Target, a peptidase A2 domain-containing protein from a Betaproteobacteria bacterium: MQSVSTYSPASPASIPRVSARLAPTFTTPRPEGHLVLIGLGSRSDHVFGYVLIDSGADYVVLSEHSGLGAGIALPSKPTTTLSGVGGSVPAALMRGIDLEFQGFHIKADVMFDYSNSVDPLFGRSGILALQDLGMDQKDWHWNR

Starting binder, a nanobody: EVQLVESGGGLVQAGGSLRLSCVASGIISNLDDAAWYRQPPGNERDWVATIWDGQPLYADSVKGRFTVSRDNAKNTLYLQMNSLEPEDTATYYCWDYDNRIWGQGTLVTVSS

Co-folded model of the target and the binder:
């Protein structure tokens, strides 16, 4: 699903309200889930809204801008590239990042996109983190 | 203190070419790892191209039309822009990854 992301690489539209977090839930309306990057310390959360669940992608992908806003200690320059169809973007892989997905708190490895141009997505590192909580895929589904 | 100065912007007709320069000056600056971004009028800043670890990377929208390069002896980052389109109209900014500083920008206007 293109263009439903509330994320903007250069300027987030607004600071998410505290009440924007979801209660935990096992279902979503589509192959998407509500994703929050949890702010460290006094930093604000970054609420992405519903993002694509993409088991074809290795990692959760979020913007550098969102990571900096949440207080993630990102390297000053890229440490790797994020490759996909149509090419590569500069990136940094960060391990054990606190996220909230469908209201469940998880720790997942995140590829931070230093181009700030790739839409956020929930790849296998996030899906596996849900499984590590003991959540079975039969307990996690979306309406068709 | 390190400063970045972009130049080479201007008015050009669609299909034309421009070459932007970003010169790093100050006590310590290499521009070894650097990028070009652009901000279209009334829009947010978008990534255009990066040189990182000697590797050029490009946004899909400019791939094949733009070329980023660096002159180590001159501490200068270049952006060669060919086959310009009106959608390329923007203020172009140089970004130094090591120092986390922006240049002042140079305006490119592409008329149809």
């Amino acid at each position: 699903m293109q263009s439903v992301s509330t994320y903007s690489p250069a300027s987030p539209a607004s600071i998410p309200r505290v009440s924007a977090r979801l209660a935990p839930t096992f279902t979503t309306p589509r192959p998407e889930g509500h994703l929050v990057l949890i702010g460290l310390g006094s930093r604000s959360d970054h609420v992405f809204g519903y993002v694509l669940i993409d088991s074809g992608a290795d990692y959760v992908v979020l913007s550098e801008h969102s990571g900096l806003g949440a207080g993630i200690a990102l390297p000053s320059k890229p440490t790797t590239t994020l490759s996909g169809v149509g090419g590569s973007v500069p990136a940094a892989l960060m391990r054990g990042i606190d996220l909230e997905f469908q209201g469940f708190h998880i720790k997942a490895d995140v590829m931070f996109d230093y181009s700030n141009s790739v839409d956020p997505l929930f790849g296998r590192s996030g899906i596996l983190a849900l499984q590590d909580l003991g959540m079975d895929q039969k307990d996690w589904h979306w309406n068709r | 203190e390190v400063q970045l100065v972009e130049s080479g912007g201007g008015l050009v007709q669609a299909g034309g070419s421009l070459r932007l320069s970003c010169v790093a000056s100050g006590i310590i600056s290499n521009l070894d790892d650097a990028a070009w971004y652009r901000q279209p009028p009334g829009n947010e800043r978008d990534w255009v191209a990066t040189i990182w670890d000697g590797q050029p990377l490009y946004a899909d929208s400019v791939k094949g039309r733009f070329t980023v390069s660096r002159d180590n002896a001159k501490n200068t980052l270049y952006l060669q822009m060919n086959s310009l389109e009106p959608e390329d109209t923007a203020t172009y900014y140089c970004w130094d990854y090591d120092n986390r500083i922006w240049g002042q920008g140079t305006l490119v206007t592409v008329s149809s």

The site centers on two stretches of the target, S76 to T81 and G86 to P90, each part loop and part strand, along with Y114 and S115. Every structure and outcome here is a computed prediction, and no binding has been measured. Numbering runs sequentially along each chain rather than by an antibody scheme.

At the start, the binder's D33 (CDR1) and D98 (CDR3) form salt bridges with target K77, and its Y97 lies against K77 and P78. In CDR2, W52 covers target P78 to T81, while T50 and L57 touch P90. The framework joins in, with W47 against target V89, P90 and S115, and Y37 hydrogen-bonded to the backbone of Y114.

## Round 1

Y to A at position 58 and R to H at position 100 together score below the starting design, which remains the running best. Binder residue 58, in CDR2, only grazes target S88 in either form. R100, in CDR3, rests on target S76 and hydrogen-bonds to the backbone of L74 and P75, whereas the shorter histidine just brushes S76. Those lost bonds are the likelier cause, though neither mutation is tested alone.

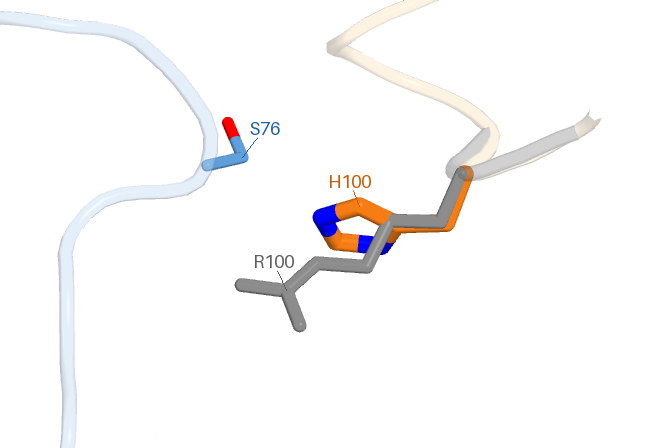
R to H at position 100 near target S76, with the old binder overlaid on the new pose, the old side chain gray, the new orange and the target blue. Here and below, any dashes link polar atoms that lie close in one sampled model; the text goes by what most predictions agree on, which may be fewer bonds.

## Round 2

With Y to E at position 97 and D to Y at position 98, the variant scores far below the running best. It has no reliable placement on the target, so only the old contacts can guide us. A ring against target K77 and P78 goes, as does a salt bridge to K77, and the new glutamate apparently cannot compensate.

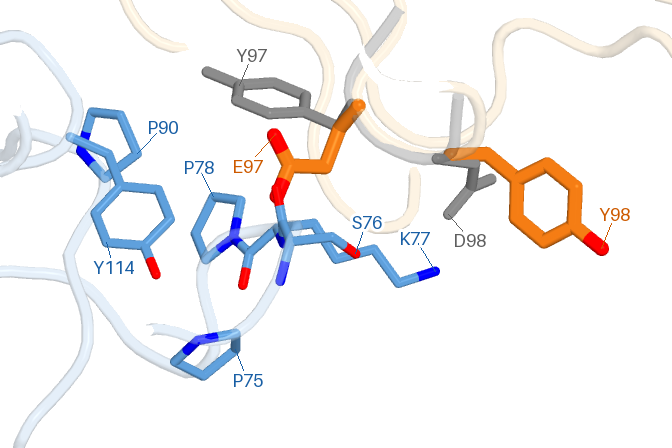
Y to E at 97 and D to Y at 98 near target K77 and P78, superposed on the earlier pose.

## Round 3

D to V at position 33, paired with Y to N at position 97, also scores far below. Valine cannot pair with the charge of target K77, and asparagine offers P78 much less surface than tyrosine. Either loss could explain why the docking becomes uncertain.

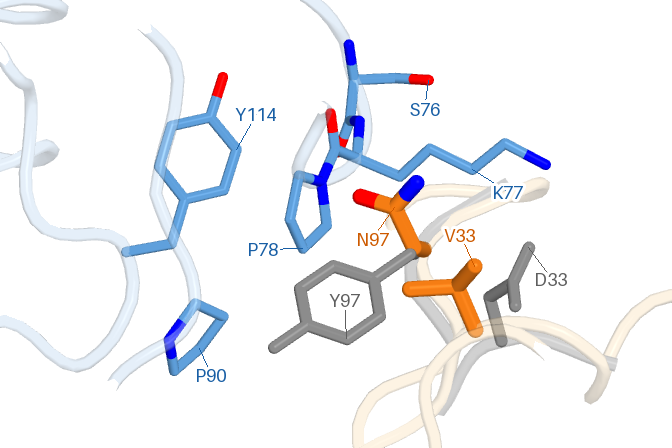
D to V at 33 and Y to N at 97 near target K77 and P78, superposed on the earlier pose.

## Round 4

The mutations are D to E at position 33, Y to K at position 97 and R to L at position 100, and they score far below the running best. No clear binding mode emerges. Glutamate keeps the acid, but lysine would put a like charge beside target K77, and leucine cannot make arginine's side-chain hydrogen bonds.

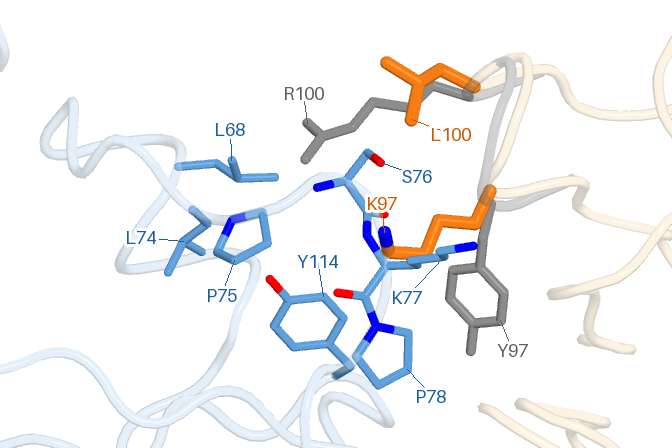
Y to K at 97 and R to L at 100 near target L74 to P78, superposed on the earlier pose.

## Round 5

Combining D to M at position 33 with W to H at position 52 gives a score far below the running best. Methionine gives up the salt bridge to target K77, while histidine is smaller than the tryptophan that spans P78 to T81 and hydrogen-bonds to the P78 backbone. With the new pose unresolved, the two effects cannot be separated.

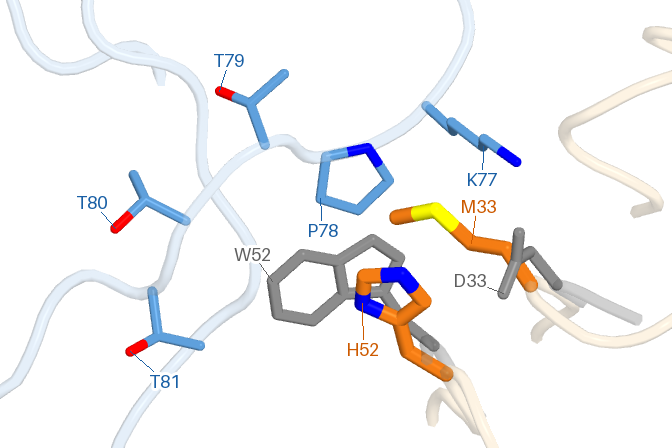
W to H at 52 and D to M at 33 near target K77 to T81, superposed on the earlier pose.

## Round 6

Y to I at position 97 and R to T at position 100 score far below as well. The variant finds no settled position, even with both acids at target K77 retained. Branched isoleucine may be a poor substitute for a flat ring against P78, and threonine is probably too short to reach the backbone that R100 holds.

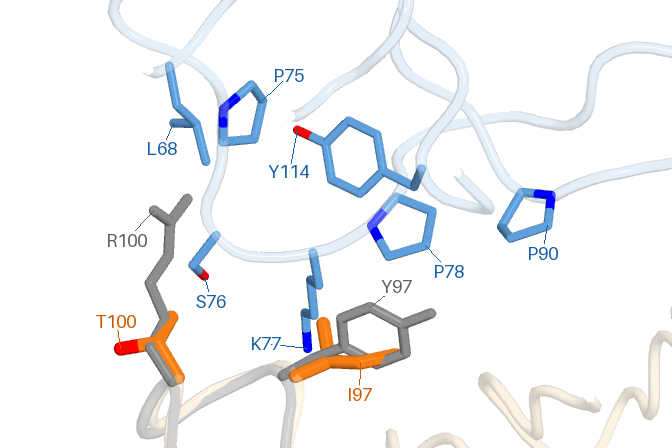
Y to I at 97 and R to T at 100 near target P75 to P78, superposed on the earlier pose.

## Round 7

Three CDR2 mutations, G to D at position 54, P to T at position 56 and L to F at position 57, score below the running best. Of the original residues only L57 makes steady contact, with target P90, and the variant's placement is doubtful. Phenylalanine may crowd that spot, or replacing glycine and proline may reshape the loop.

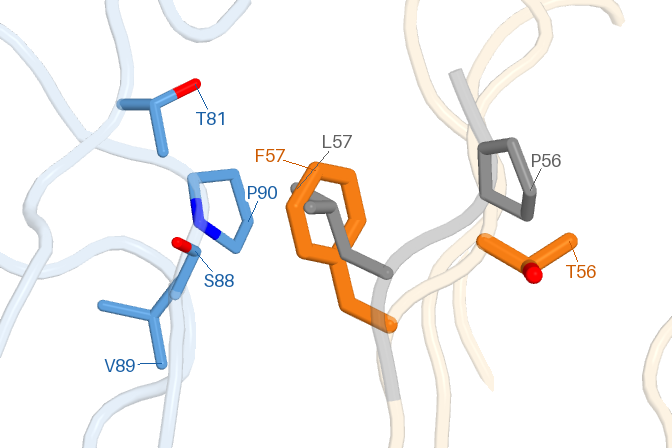
L to F at 57 and P to T at 56, with target T81 and S88 to P90.

## Round 8

W to N at position 52 with L to V at position 57 scores above the starting design and becomes the running best. The binder shifts on the target. N52 touches only target P78, losing tryptophan's backbone hydrogen bond and its reach to T79 through T81, while V57 lies on S88 and V89 instead of P90.

The binder's D98 loses its salt bridge to target K77, but D53 in CDR2 now makes one, and R100 is left with only glancing contact. Smaller side chains may let CDR2 seat differently, although the contacts alone do not explain the gain.

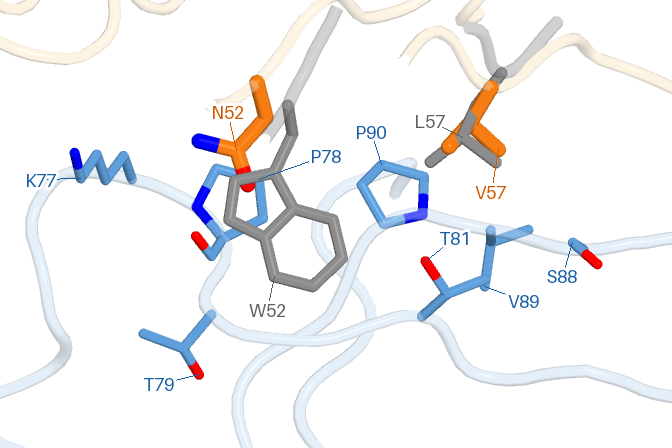
W to N at 52 and L to V at 57, with target K77 to T79, T81 and S88 to P90.

## Round 9

D to L at position 33 and V to W at position 57 score far below the new running best. Leucine removes a salt bridge to target K77, and tryptophan may be too bulky where valine meets S88 and V89. The prediction gives no dependable pose to check either idea.

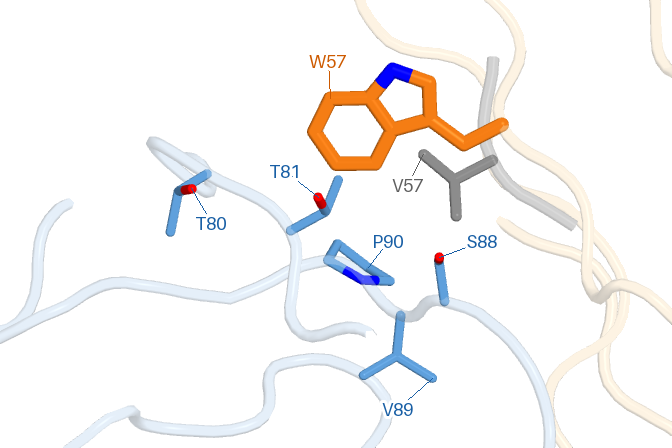
V to W at 57, with target T80, T81 and S88 to P90.

## Round 10

Here D to N at position 53, V to P at position 57 and D to T at position 98 score far below the running best, and the docking is unclear. Since the binder's D98 is now peripheral, suspicion falls on the other two. Asparagine neutralizes a partner of target K77, and proline constrains the backbone opposite S88 and V89.

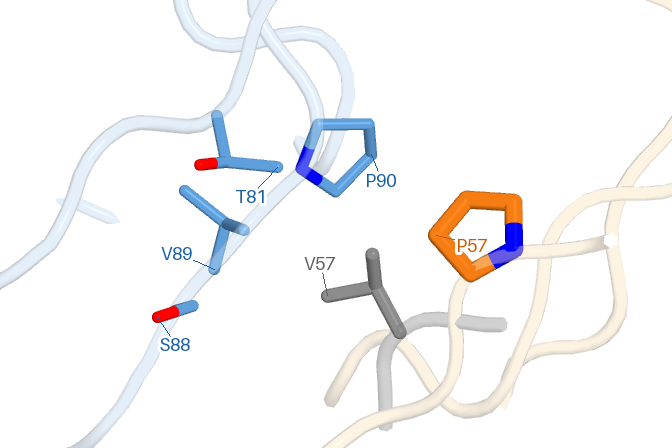
V to P at 57, with target T81 and S88 to P90.

## Round 11

A variant with Y to Q at position 97 and R to L at position 100 scores far below the running best. No convincing complex is predicted. R100 only skims the target by now, which points toward the loss of the ring against K77 and P78, without proving it.

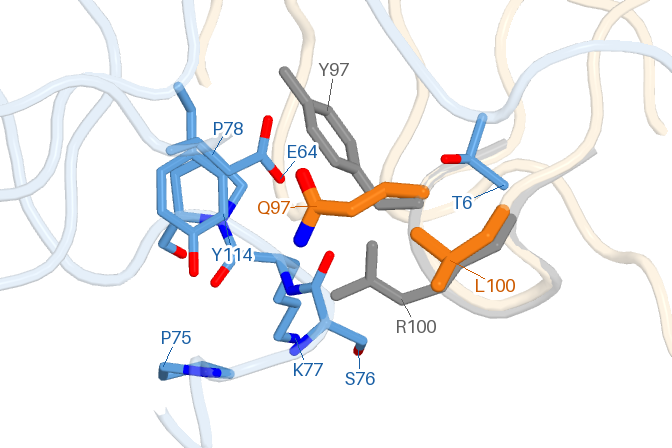
Y to Q at 97 and R to L at 100 near target E64 and P75 to P78, superposed on the earlier pose.

## Round 12

T to V at position 50, D to E at position 53 and R to Y at position 100 together score far below, leaving the pose undefined. Valine preserves threonine's shape against target P90 but drops its hydroxyl, glutamate lengthens an acid paired with K77, and tyrosine removes a positive charge at the rim. The old contacts single out none of them.

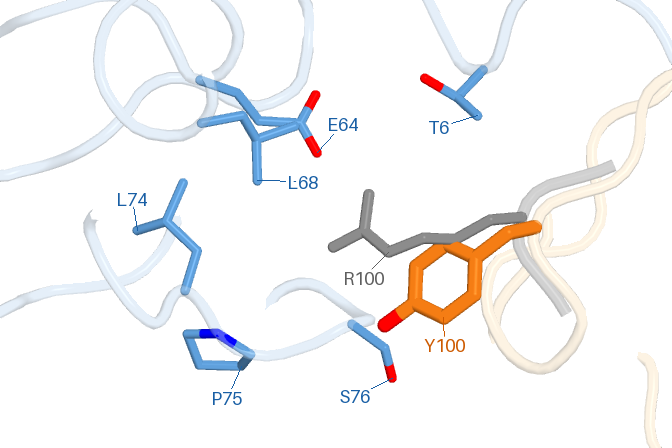
R to Y at 100 near target E64, L68 and L74 to S76, superposed on the earlier pose.

## Round 13

S to A at position 29, N to F at position 52 and P to I at position 56 score above the running best, and all three are carried forward. The pose shifts again. Where N52 reaches only target P78, F52 covers P78 through T81, its ring well suited to proline and to the nonpolar parts of threonines.

This recovers tryptophan's footprint without its hydrogen bond and plausibly accounts for the gain. Binder residues 29 (CDR1) and 56 (CDR2) have no steady contact before or after, though they could act through loop shape.

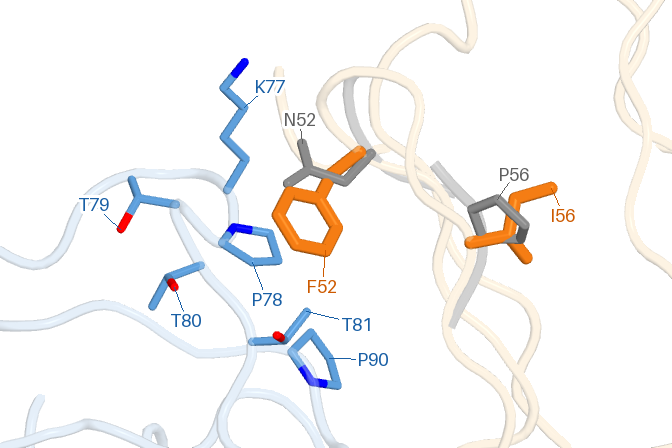
N to F at 52 and P to I at 56, with target K77 to T81 and P90.

## Round 14

D to L at position 33, this time with V to T at position 57, scores far below the running best. The variant cannot be placed reliably. Threonine is close to valine in shape, so the missing salt bridge to target K77 is the stronger suspect, though a hydroxyl beside V89 could also cost something.

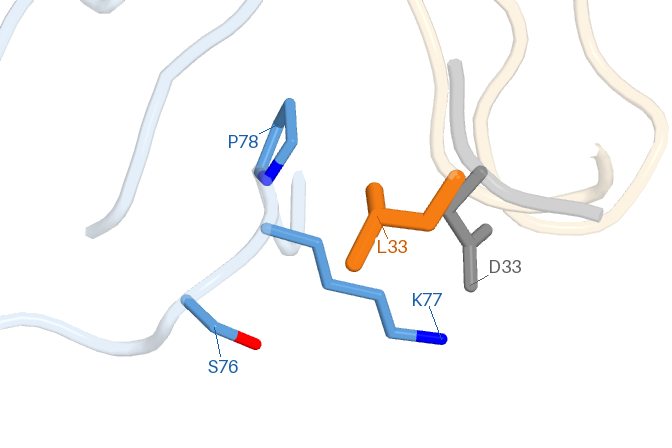
D to L at 33 near target S76 to P78, superposed on the earlier pose.

## Round 15

For D to Y at position 33, T to V at position 50 and R to Y at position 100, the score is far below the running best. The binding mode is again ambiguous. A bulky neutral ring replaces an acid at target K77, which may suffice, but the changes at P90 and at the rim also featured in round 12.

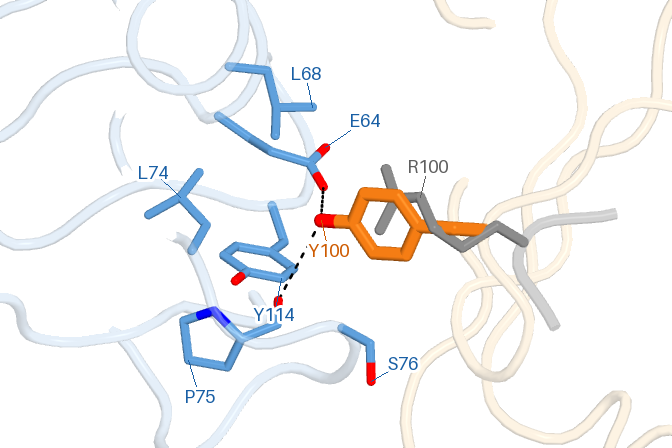
R to Y at 100, with target E64, L68, L74 to S76 and Y114.

## Round 16

D to E at position 33, V to K at position 57 and R to Y at position 100 score far below, with no trustworthy pose. Glutamate keeps the charge facing target K77 but may overreach, while lysine brings a long, charged chain to valine's small contact with S88 and V89.

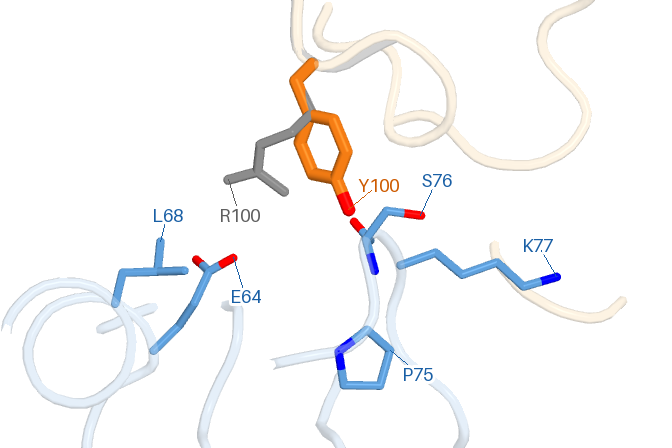
R to Y at 100 near target E64, L68 and P75 to K77, superposed on the earlier pose.

## Round 17

Together, D to G at position 33, F to R at position 52 and V to E at position 57 score far below the running best. The salt bridge from D33 to target K77 is forfeited, and charges replace the nonpolar side chains on both target strands. Any of these might leave the docking as uncertain as it is.

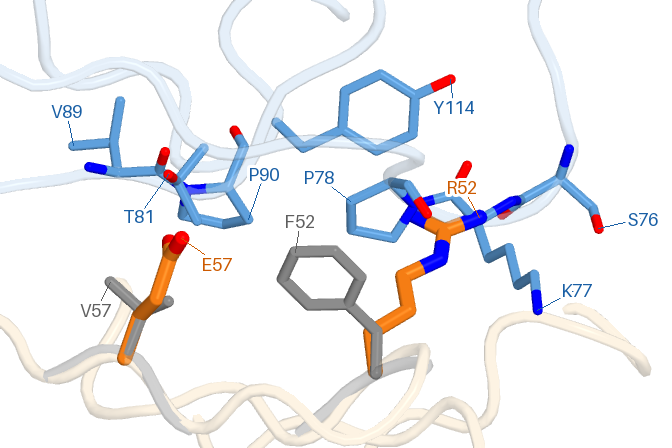
F to R at 52 and V to E at 57 near target K77, P78, T81, V89 and P90, superposed on the earlier pose.

## The overall best

The round 13 design is the overall best. It carries A29, F52, I56 and V57 and scores far above the start, with moderate confidence in its predicted interface.

Final sequence: EVQLVESGGGLVQAGGSLRLSCVASGIIANLDDAAWYRQPPGNERDWVATIFDGQIVYADSVKGRFTVSRDNAKNTLYLQMNSLEPEDTATYYCWDYDNRIWGQGTLVTVSS

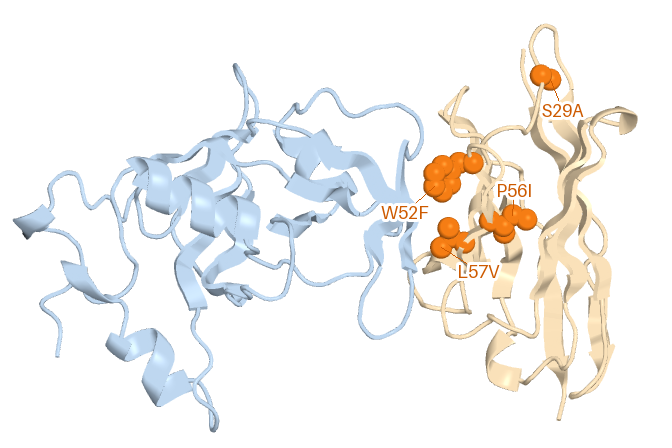
The final complex, with the target pale blue, the binder pale orange and the side chains that differ from the start as orange spheres.

The predictions favor short acids around target K77, supplied by binder D33 and D53, with the Y97 ring against S76 to P78. Along the target's strands they favor a phenylalanine at binder position 52 over P78 to T81, and a compact valine at 57 against S88 and V89. T50 on target P90 and the framework's W47 and Y37 complete the interface, though those last two are never varied.

The changes to avoid are replacing D33 or D53, even with glutamate, removing the ring at 97, and putting bulk, charge, proline or threonine at 57. Every variant that replaces T50 or R100 also scores below its running best, although R100 ends up peripheral. Because mutations always come in groups, these are patterns across variants, and no single residue's contribution to predicted binding is isolated.